ApaG, a bacterial protein, offers an antibody a site of mixed chemistry. Most of it is strand, with a few loop residues at its edges, and its arginines and glutamates sit among leucines, a phenylalanine, a proline and several glycines. A binder must cover the nonpolar patches without stranding the charges beside them, and the two signs of charge lie close enough together that a side chain suited to one neighbour may offend the next. The candidates below probe this problem by substitution in an antibody Fv. All structures and binding outcomes here are computed, not measured by experiment, so whether any of these designs truly binds remains unknown.

The target sequence is: MHTTDSQPSARPDTPPDIEVIAVPTFLAQHSDVTQNRFVFAYSITLHNRGHEAARLLERHWIITHADGQTEVVRGPGVVGEQPLLEPGASYTYSSGAVIPTPVGTMHGDYLFVRANGERFTVPIPSFTLSIPRVLH

The starting Fv, heavy chain then light chain, is: VH: EVQLQESGPSLVKPSQTLSLTCSVTGDSIASNFLSWIRKFPGNKLEYMGYILFDGITIYHPSLKSRISITRDTSKNQHYLQLSSVTTEDTATYYCANDELDYWGEGTLVTVSA VL: DIVLTQSPATLSVTPGDSVSLSCRASQSVDDFLHWYQQKSHESPRLLIKYATESVSGIPSRFSGSGSGTDFTLSINSVETEDFGMYFCQQDKRLPWTFGGGTKLEIK

Backbone model:
């Protein structure tokens, strides 16, 4: 175990009820290095390990470029959906990001609601967007 | 930019149904729970309810028996119906997007005999 | 219902003063607490979301702090355009509720 707790809130080390797994991929065929246009796909899997159903309402992304500039994306749903995650269920979607640097990071959170109307957030652990080092 | 505009009658008689329309325009129609909020005389704000992408509605419990929020996605319009109104329903009615950062101008509805 | 109690009800200040507006929740709302400004004959305007997050287009003199039950909106060096009503709002639990407001007025 190499990582200390790095979550932005004072949350305990208990695993979250909703697990978030992000897998990024560089899309060289859609990128233009001469124009500083670096395109990435990312696949997100959301797995409800809790005992209650929860519906995803909003996404919130913080995208940091290698030059330190940030972009904030906040909006309803994911890929035009607000999936309901029953206990034990998983939901996977893919989306894209375009950044002006060959390296960057993404992190953020999802807003969920339970059947009783209670809202909560699920942190998205930071992950790296990076070109393969062999491009140069 | 997103713009919201409420429309409907400004005067409604007791026991009737109040019907309002919220028209949404702009480069991005980002609202996935378009919300209805009302402001009573005396500056009291009340959150009435909202509608999700799939048409699921969530209502203020005290209004649940009288309220209906619906939409027509082909027209980018959302609708509020409040049945069996009384003079206590006199308020300025607003529609707003999911984060409540884009609000309509509001429309005053008076319930009077 | 979660009751949001705002104090003071009225705050009279001179432009250039720095002020703090209080919102107290009857039970924890975590950081699901948002601040709005409403001037006469205008719709509410979101100032601060999730207790502390800045909103694009809002002057940096507005800031928020707190979590759980006790929240503060701070205005550093009040300007003449800042006079009006200020509301807090929680969306942690249904029914979502607003505070009764604080009126910021010129002394």
């Amino acid at each position: 175990m190499h990582t200390t707790d790095s979550q932005p809130s004072a949350r305990p080390d208990t695993p979250p009820d909703i697990e978030v797994i992000a897998v990024p991929t560089f899309l060289a065929q859609h990128s233009d290095v001469t124009q500083n246009r670096f395109v990435f796909a990312y696949s997100i899997t959301l797995h409800n390990r809790g005992h209650e159903a929860a519906r995803l309402l909003e996404r919130h992304w913080i995208i940091t470029h290698a030059d330190g500039q940030t972009e904030v994306v906040r909006g309803p749903g994911v890929v035009g959906e607000q999936p309901l995650l029953e206990p034990g269920a998983s939901y996977t979607y893919s989306s894209g990001a375009v950044i002006p640097t060959p390296v960057g990071t993404m992190h953020g959170d999802y807003l969920f609601v339970r059947a009783n109307g209670e809202r909560f957030t699920v942190p998205i652990p930071s992950f790296t967007l990076s070109i393969p080092r062999v491009l140069h | 930019e997103v713009q919201l505009q409420e429309s409907g009658p400004s005067l409604v008689k007791p026991s009737q149904t109040l019907s309002l329309t919220c028209s949404v325009t702009g480069d991005s129609i980002a609202s996935n729970f378009l919300s209805w909020i009302r402001k009573f005389p005396g500056n009291k704000l009340e959150y009435m309810g909202y509608i999700l992408f799939d048409g699921i509605t969530i209502y203020h419990p005290s209004l649940k028996s009288r309220i209906s929020i619906t939409r027509d996605t082909s027209k980018n319009q959302h609708y509020l119906q409040l049945s069996s109104v009384t003079t206590e329903d006199t308020a300025t009615y607003y529609c707003a997007n999911d984060e409540l950062d884009y609000w309509g101008e509001g429309t005053l509805v008076t319930v009077s005999a | 219902d979660i009751v949001l109690t705002q104090s003071p009800a009225t705050l009279s200040v001179t432009p250039g003063d720095s002020v703090s507006l209080s919102c107290r929740a009857s039970q924890s709302v975590d950081d699901f607490l948002h601040w709005y400004q409403q001037k006469s004959h205008e719709s509410p305007r979101l100032l601060i979301k999730y207790a502390t997050e800045s909103v694009s287009g809002i002057p940096s003199r507005f800031s928020g702090s707190g979590s759980g039950t006790d929240f503060t909106l701070s205005i550093n060096s009040v300007e003449t355009e800042d006079f009006g009503m200020y509301f807090c709002q929680q969306d942690k639990r249904l029914p979502w509720t607003f505070g009764g407001g604080t009126k910021l007025e010129i002394k």

Residues are numbered sequentially along each chain. In the starting model, the heavy chain covers one side of the site: F33 (CDR-H1) contacts the target's L57 and E58, L52 (CDR-H2) rests on L57 and Q82, F53 lies over the turn from P76 to Q82, and D54 forms a salt bridge with R55. D98 and E99 (CDR-H3) both lie near E58, a like charge, although E99 also pairs with R74. The light chain covers the other side. Its F32 (CDR-L1) sits against L111, R119 and F120, E53 (CDR-L2) pairs with R74, and in CDR-L3 D91 pairs with R119 while K92 and R93 pair with E118.

The first candidate carries heavy Y50→D, in CDR-H2. Assuming the binder acquires this substitution, the complex with the target is predicted to be as stable as before. In the parent, Y50 makes only marginal contact with the target's R119, and D50 does the same. Light W96 gains a hydrogen bond to the backbone of G117. With so little contact at stake, a neutral result is unsurprising, and the parent is retained.

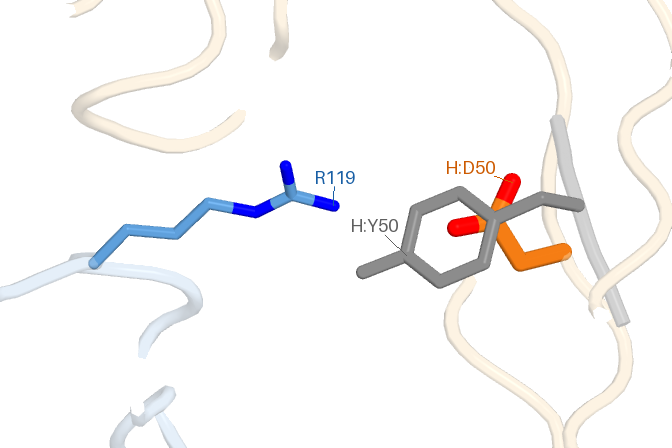
Heavy Y50→D beside the target's R119, with the old side chain in gray, the new one in orange and the target in blue. Dashes in these pictures mark polar contacts in a single prediction; a bond that most other predictions lack is treated as absent in the text.

The next candidate combines heavy N32→M (CDR-H1) with heavy D98→W (CDR-H3). Together they appear, in the model, to have no effect on binding to the target. N32 only grazes P76, and M32 has no lasting contact. D98 sits near the like charge of E58, whereas W98 lies against E58, L111 and R119. Meanwhile, light R93 loses its packing on E118 and light W96 its packing on R119. The new aromatic contacts may simply be offset by these losses, though the pair cannot be separated. The parent stands.

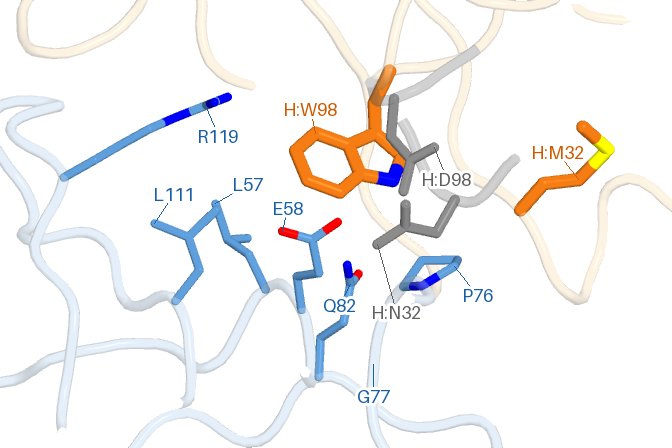
Heavy N32→M and D98→W, shown with the target's L57, E58, P76, G77, Q82, L111 and R119.

Heavy F33→W, in CDR-H1, is then tried on the starting design. Once this variant is adopted, the binder is predicted to bind the target more tightly. F33 packs against L57 and E58; W33 keeps both contacts and adds P76. The larger aromatic surface plausibly covers more of this partly nonpolar patch. W33 is carried forward, and the design that bears it becomes the parent.

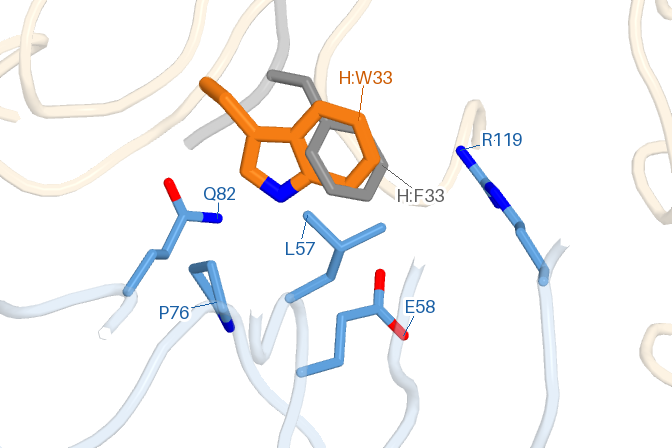
Heavy F33→W among the target's L57, E58, P76, Q82 and R119.

Heavy position 50 is revisited with Y50→S. For binding to the target, this substitution is predicted to be harmful. The tyrosine's slight contact with R119 disappears, and S50 makes no steady contact of its own. Serine is probably too short to reach the arginine, which would also fit the neutral result for aspartate, whose marginal contact survives. The parent keeps Y50.

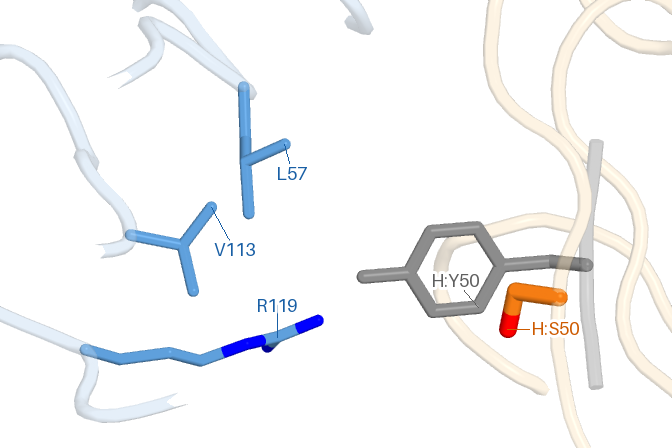
Heavy Y50→S with the target's L57, V113 and R119.

Heavy D98→L returns to CDR-H3. This change is predicted to hurt binding. In the parent, D98 packs against P76 while lying near the like charge of E58. L98 removes that charge but only brushes Q82 and R119, although the neighbouring heavy E99 now packs on E58. A likely reason is that leucine's nonpolar side chain finds no nonpolar surface to cover here. D98 therefore stays in the parent.

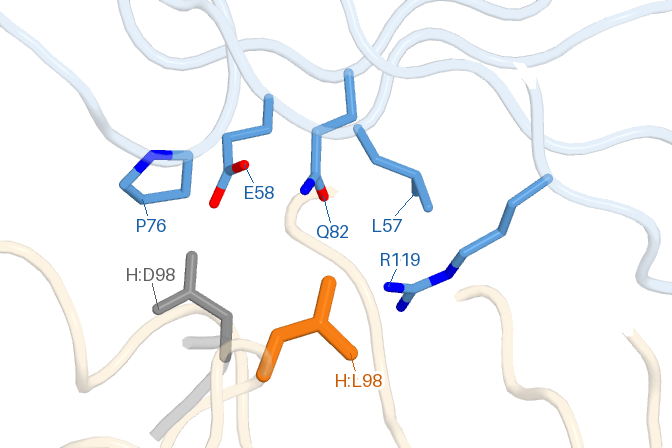
Heavy D98→L beside the target's L57, E58, P76, Q82 and R119.

In CDR-L1, the candidate carries light F32→Y. Owing to this substitution, the complex is predicted to weaken greatly. F32 lies against L111, R119 and F120, a largely nonpolar setting. For Y32 the model gives no reliable placement, so its contacts cannot be compared with those of the phenylalanine. The added hydroxyl may be unwelcome beside L111 and F120, but the contacts do not establish this. F32 is retained.

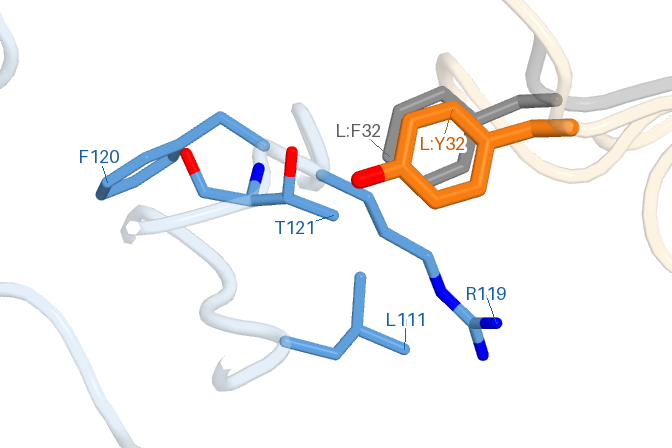
Light F32→Y near the target's L111, R119, F120 and T121.

Light D91→T, in CDR-L3, is tested on the same parent. Assuming the binder acquires it, the complex with the target is predicted to be far less stable. D91 packs against R119 and forms a salt bridge with it. Threonine has no charge with which to replace that bridge, which probably accounts for much of the loss. The position of T91 itself is not modelled with confidence, so nothing can be said of its new contacts. D91 remains.

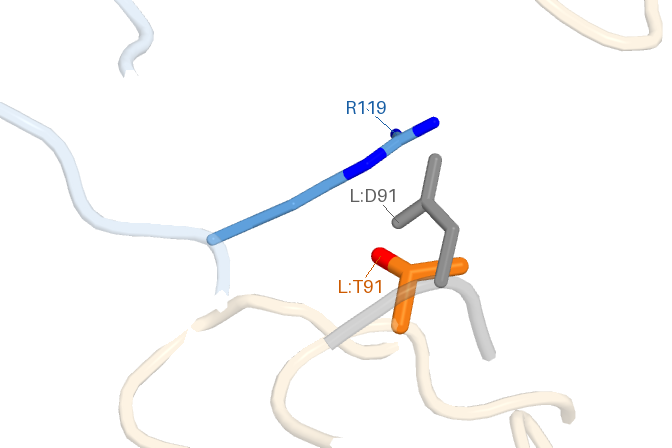
Light D91→T facing the target's R119.

The following candidate pairs heavy W33→Y with light W96→F. Together they appear to improve binding to the target greatly, according to the prediction. W33 packs on L57, E58 and P76; Y33 gives up L57, keeps the other two and adds a hydrogen bond to E58. F96, like W96, packs on R119. Elsewhere, heavy Y50 gains a hydrogen bond to R119 and light F32 a contact with T121, while light Y50 loses a hydrogen bond to E58. The polar partner offered to E58 may contribute, but the gain belongs to the pair. Both substitutions enter the parent.

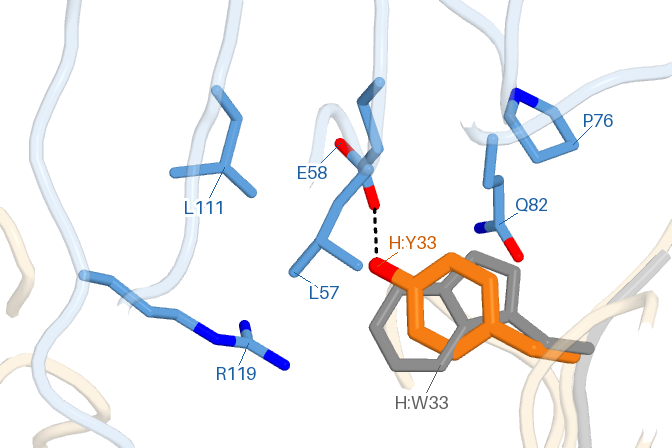
Heavy W33→Y with the target's L57, E58, P76, Q82, L111 and R119.

Heavy Y33→F is next combined with light K92→Y. Once the double variant is adopted, the binder is predicted to bind the target far more loosely. Y33 both packs on and hydrogen-bonds to E58, and phenylalanine lacks the hydroxyl needed for that bond. K92 forms a salt bridge with E118, and hydrogen-bonds to the backbone of R119 through both its side chain and its own backbone. Tyrosine cannot supply the positive charge. Neither new side chain is placed reliably, and the two losses cannot be apportioned. The parent is unchanged.

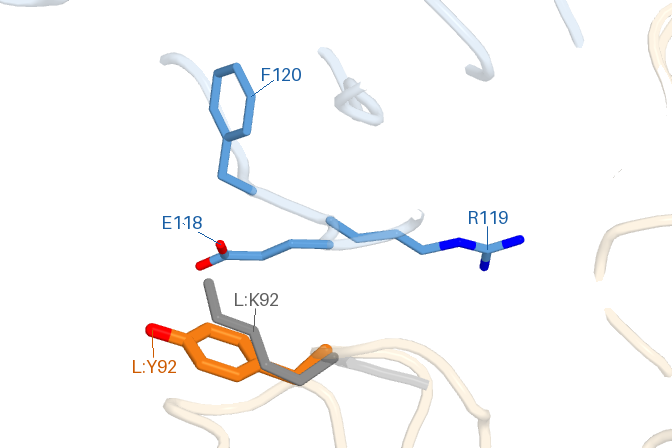
Light K92→Y, laid onto the pose of the earlier design, with the target's E118, R119 and F120.

Heavy D98→S takes up CDR-H3 once more. For binding to the target, this substitution is predicted to be beneficial. D98 packs on P76 but sits close to E58, negative beside negative; S98 only lightly touches both residues. Since little contact is gained, relief from the like charge is the likelier explanation. Leucine also removes the charge yet fares worse in an earlier parent, so a small, polar replacement may matter as well. S98 joins Y33 and F96 in the new parent.

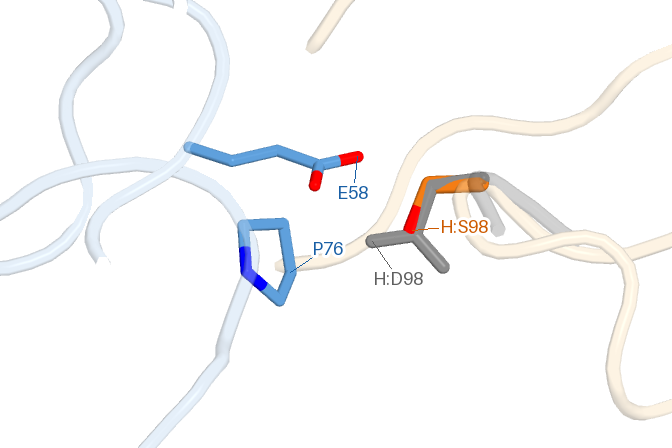
Heavy D98→S beside the target's E58 and P76.

Light F96→Y is tried in CDR-L3. The change is predicted to be neutral for binding. F96 packs on R119; Y96 keeps that contact, packs on G117 and forms hydrogen bonds to R119 and to the backbone of G117. Against these gains, light K92 no longer packs on E118. That loss may cancel the new bonds, although the contacts alone do not settle the matter. The parent keeps F96.

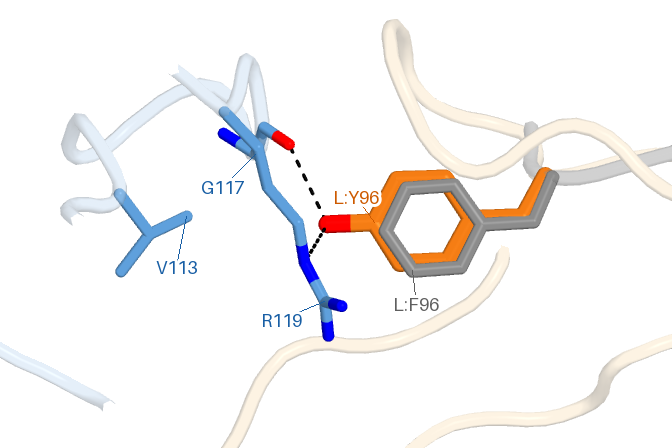
Light F96→Y with the target's V113, G117 and R119.

Light R93→K and light L94→F, neighbours in CDR-L3, are introduced together. Owing to this pair, the complex is predicted to weaken. K93 still packs on E118 but no longer forms the salt bridge that R93 makes. F94 keeps the contact of L94 with G117 and adds a hydrogen bond between the two backbones. On the heavy chain, Y50 loses its hydrogen bond to R119 and L52 its packing on L57. The lost interactions plausibly outweigh the one gained, but neither substitution can be blamed alone. The parent is kept.

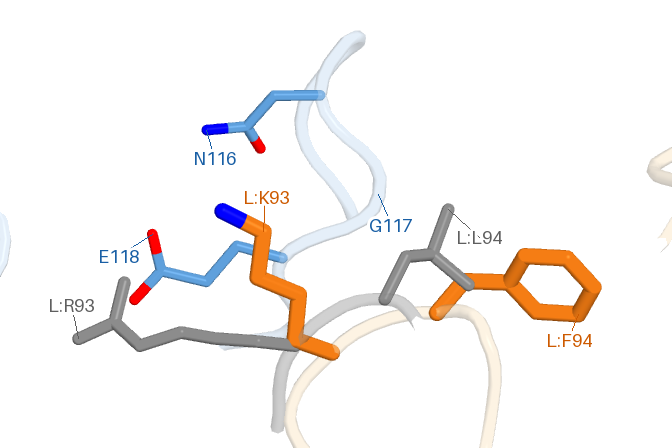
Light R93→K and L94→F near the target's N116, G117 and E118.

Light F32→Y is repeated, now in the parent that carries Y33, S98 and F96. Assuming the binder acquires it, the complex with the target is predicted to be less stable. This time Y32 is placed clearly: it retains the packing on L111, R119 and F120 and forms hydrogen bonds to T121, one of them to its backbone. F32 packs on all four residues. The contacts therefore do not explain the loss; a cost of burying the hydroxyl is one possibility. F32 stays.

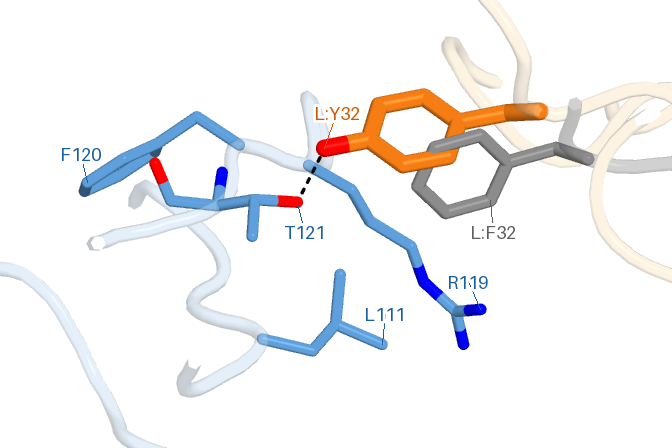
Light F32→Y in the later parent, with the target's L111, R119, F120 and T121.

Light D91→W places a large aromatic residue in CDR-L3. It appears, by prediction, to impair binding to the target severely. D91 forms a salt bridge with R119; W91 packs on the same arginine but cannot pair with its charge. Heavy Y50 also loses its hydrogen bond to R119, and heavy L52 its packing on L57. As with threonine, loss of the negative charge is the simplest explanation. The parent again keeps D91.

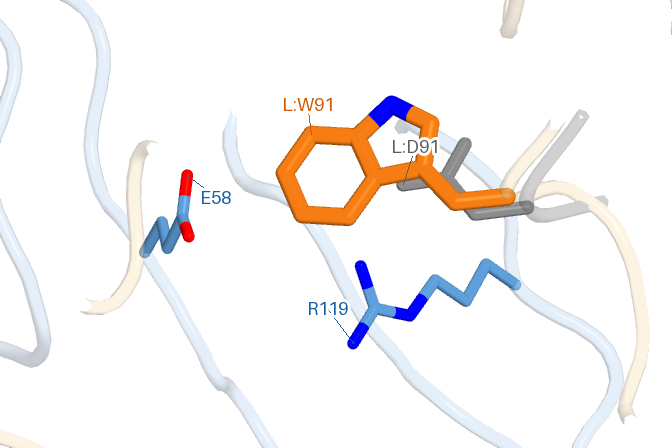
Light D91→W with the target's E58 and R119.

The best design overall is thus the parent that carries heavy F33→Y, heavy D98→S and light W96→F, predicted to bind far better than the starting Fv. Its sequence is: VH: EVQLQESGPSLVKPSQTLSLTCSVTGDSIASNYLSWIRKFPGNKLEYMGYILFDGITIYHPSLKSRISITRDTSKNQHYLQLSSVTTEDTATYYCANSELDYWGEGTLVTVSA VL: DIVLTQSPATLSVTPGDSVSLSCRASQSVDDFLHWYQQKSHESPRLLIKYATESVSGIPSRFSGSGSGTDFTLSINSVETEDFGMYFCQQDKRLPFTFGGGTKLEIK

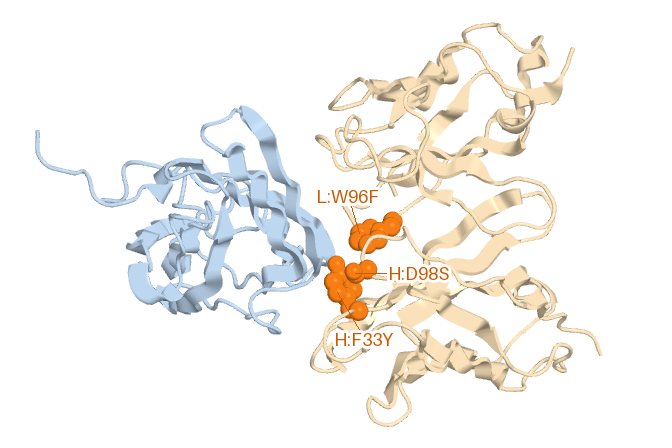
The whole complex, with the target in pale blue, the binder in pale orange and the side chains that differ from the start as orange spheres.

For this target, the predictions favor a binder that answers each charge with its opposite and keeps aromatic residues for the nonpolar patches. The clearest case is light position 91, where R119 calls for an acidic side chain: both threonine and tryptophan are strongly disfavored. Light 92 and 93 face E118 and seem to need positive charge, preferably arginine at 93, although each was changed only alongside another residue. Light 32, against L111 and F120, favors phenylalanine over tyrosine in both parents tested.

On the heavy chain, position 33 favors a large aromatic residue, and tyrosine, which can also hydrogen-bond to E58, appears best, though its advantage was never isolated. Position 98, close to E58, favors small, polar and uncharged serine over aspartate or leucine. Position 50 should reach R119: tyrosine serves, aspartate is tolerated and serine is too short. Light 96 accepts phenylalanine or tyrosine about equally. Heavy L52, F53 and D54 and light E53 also hold the modelled interface, through nonpolar cover and salt bridges to R55 and R74, but they were never varied, so their importance is inferred from contacts alone. What the predictions advise against is acidic side chains crowding E58, the loss of charge opposite R119 or E118, and trust in added hydrogen bonds alone, since these do not always bring a predicted gain.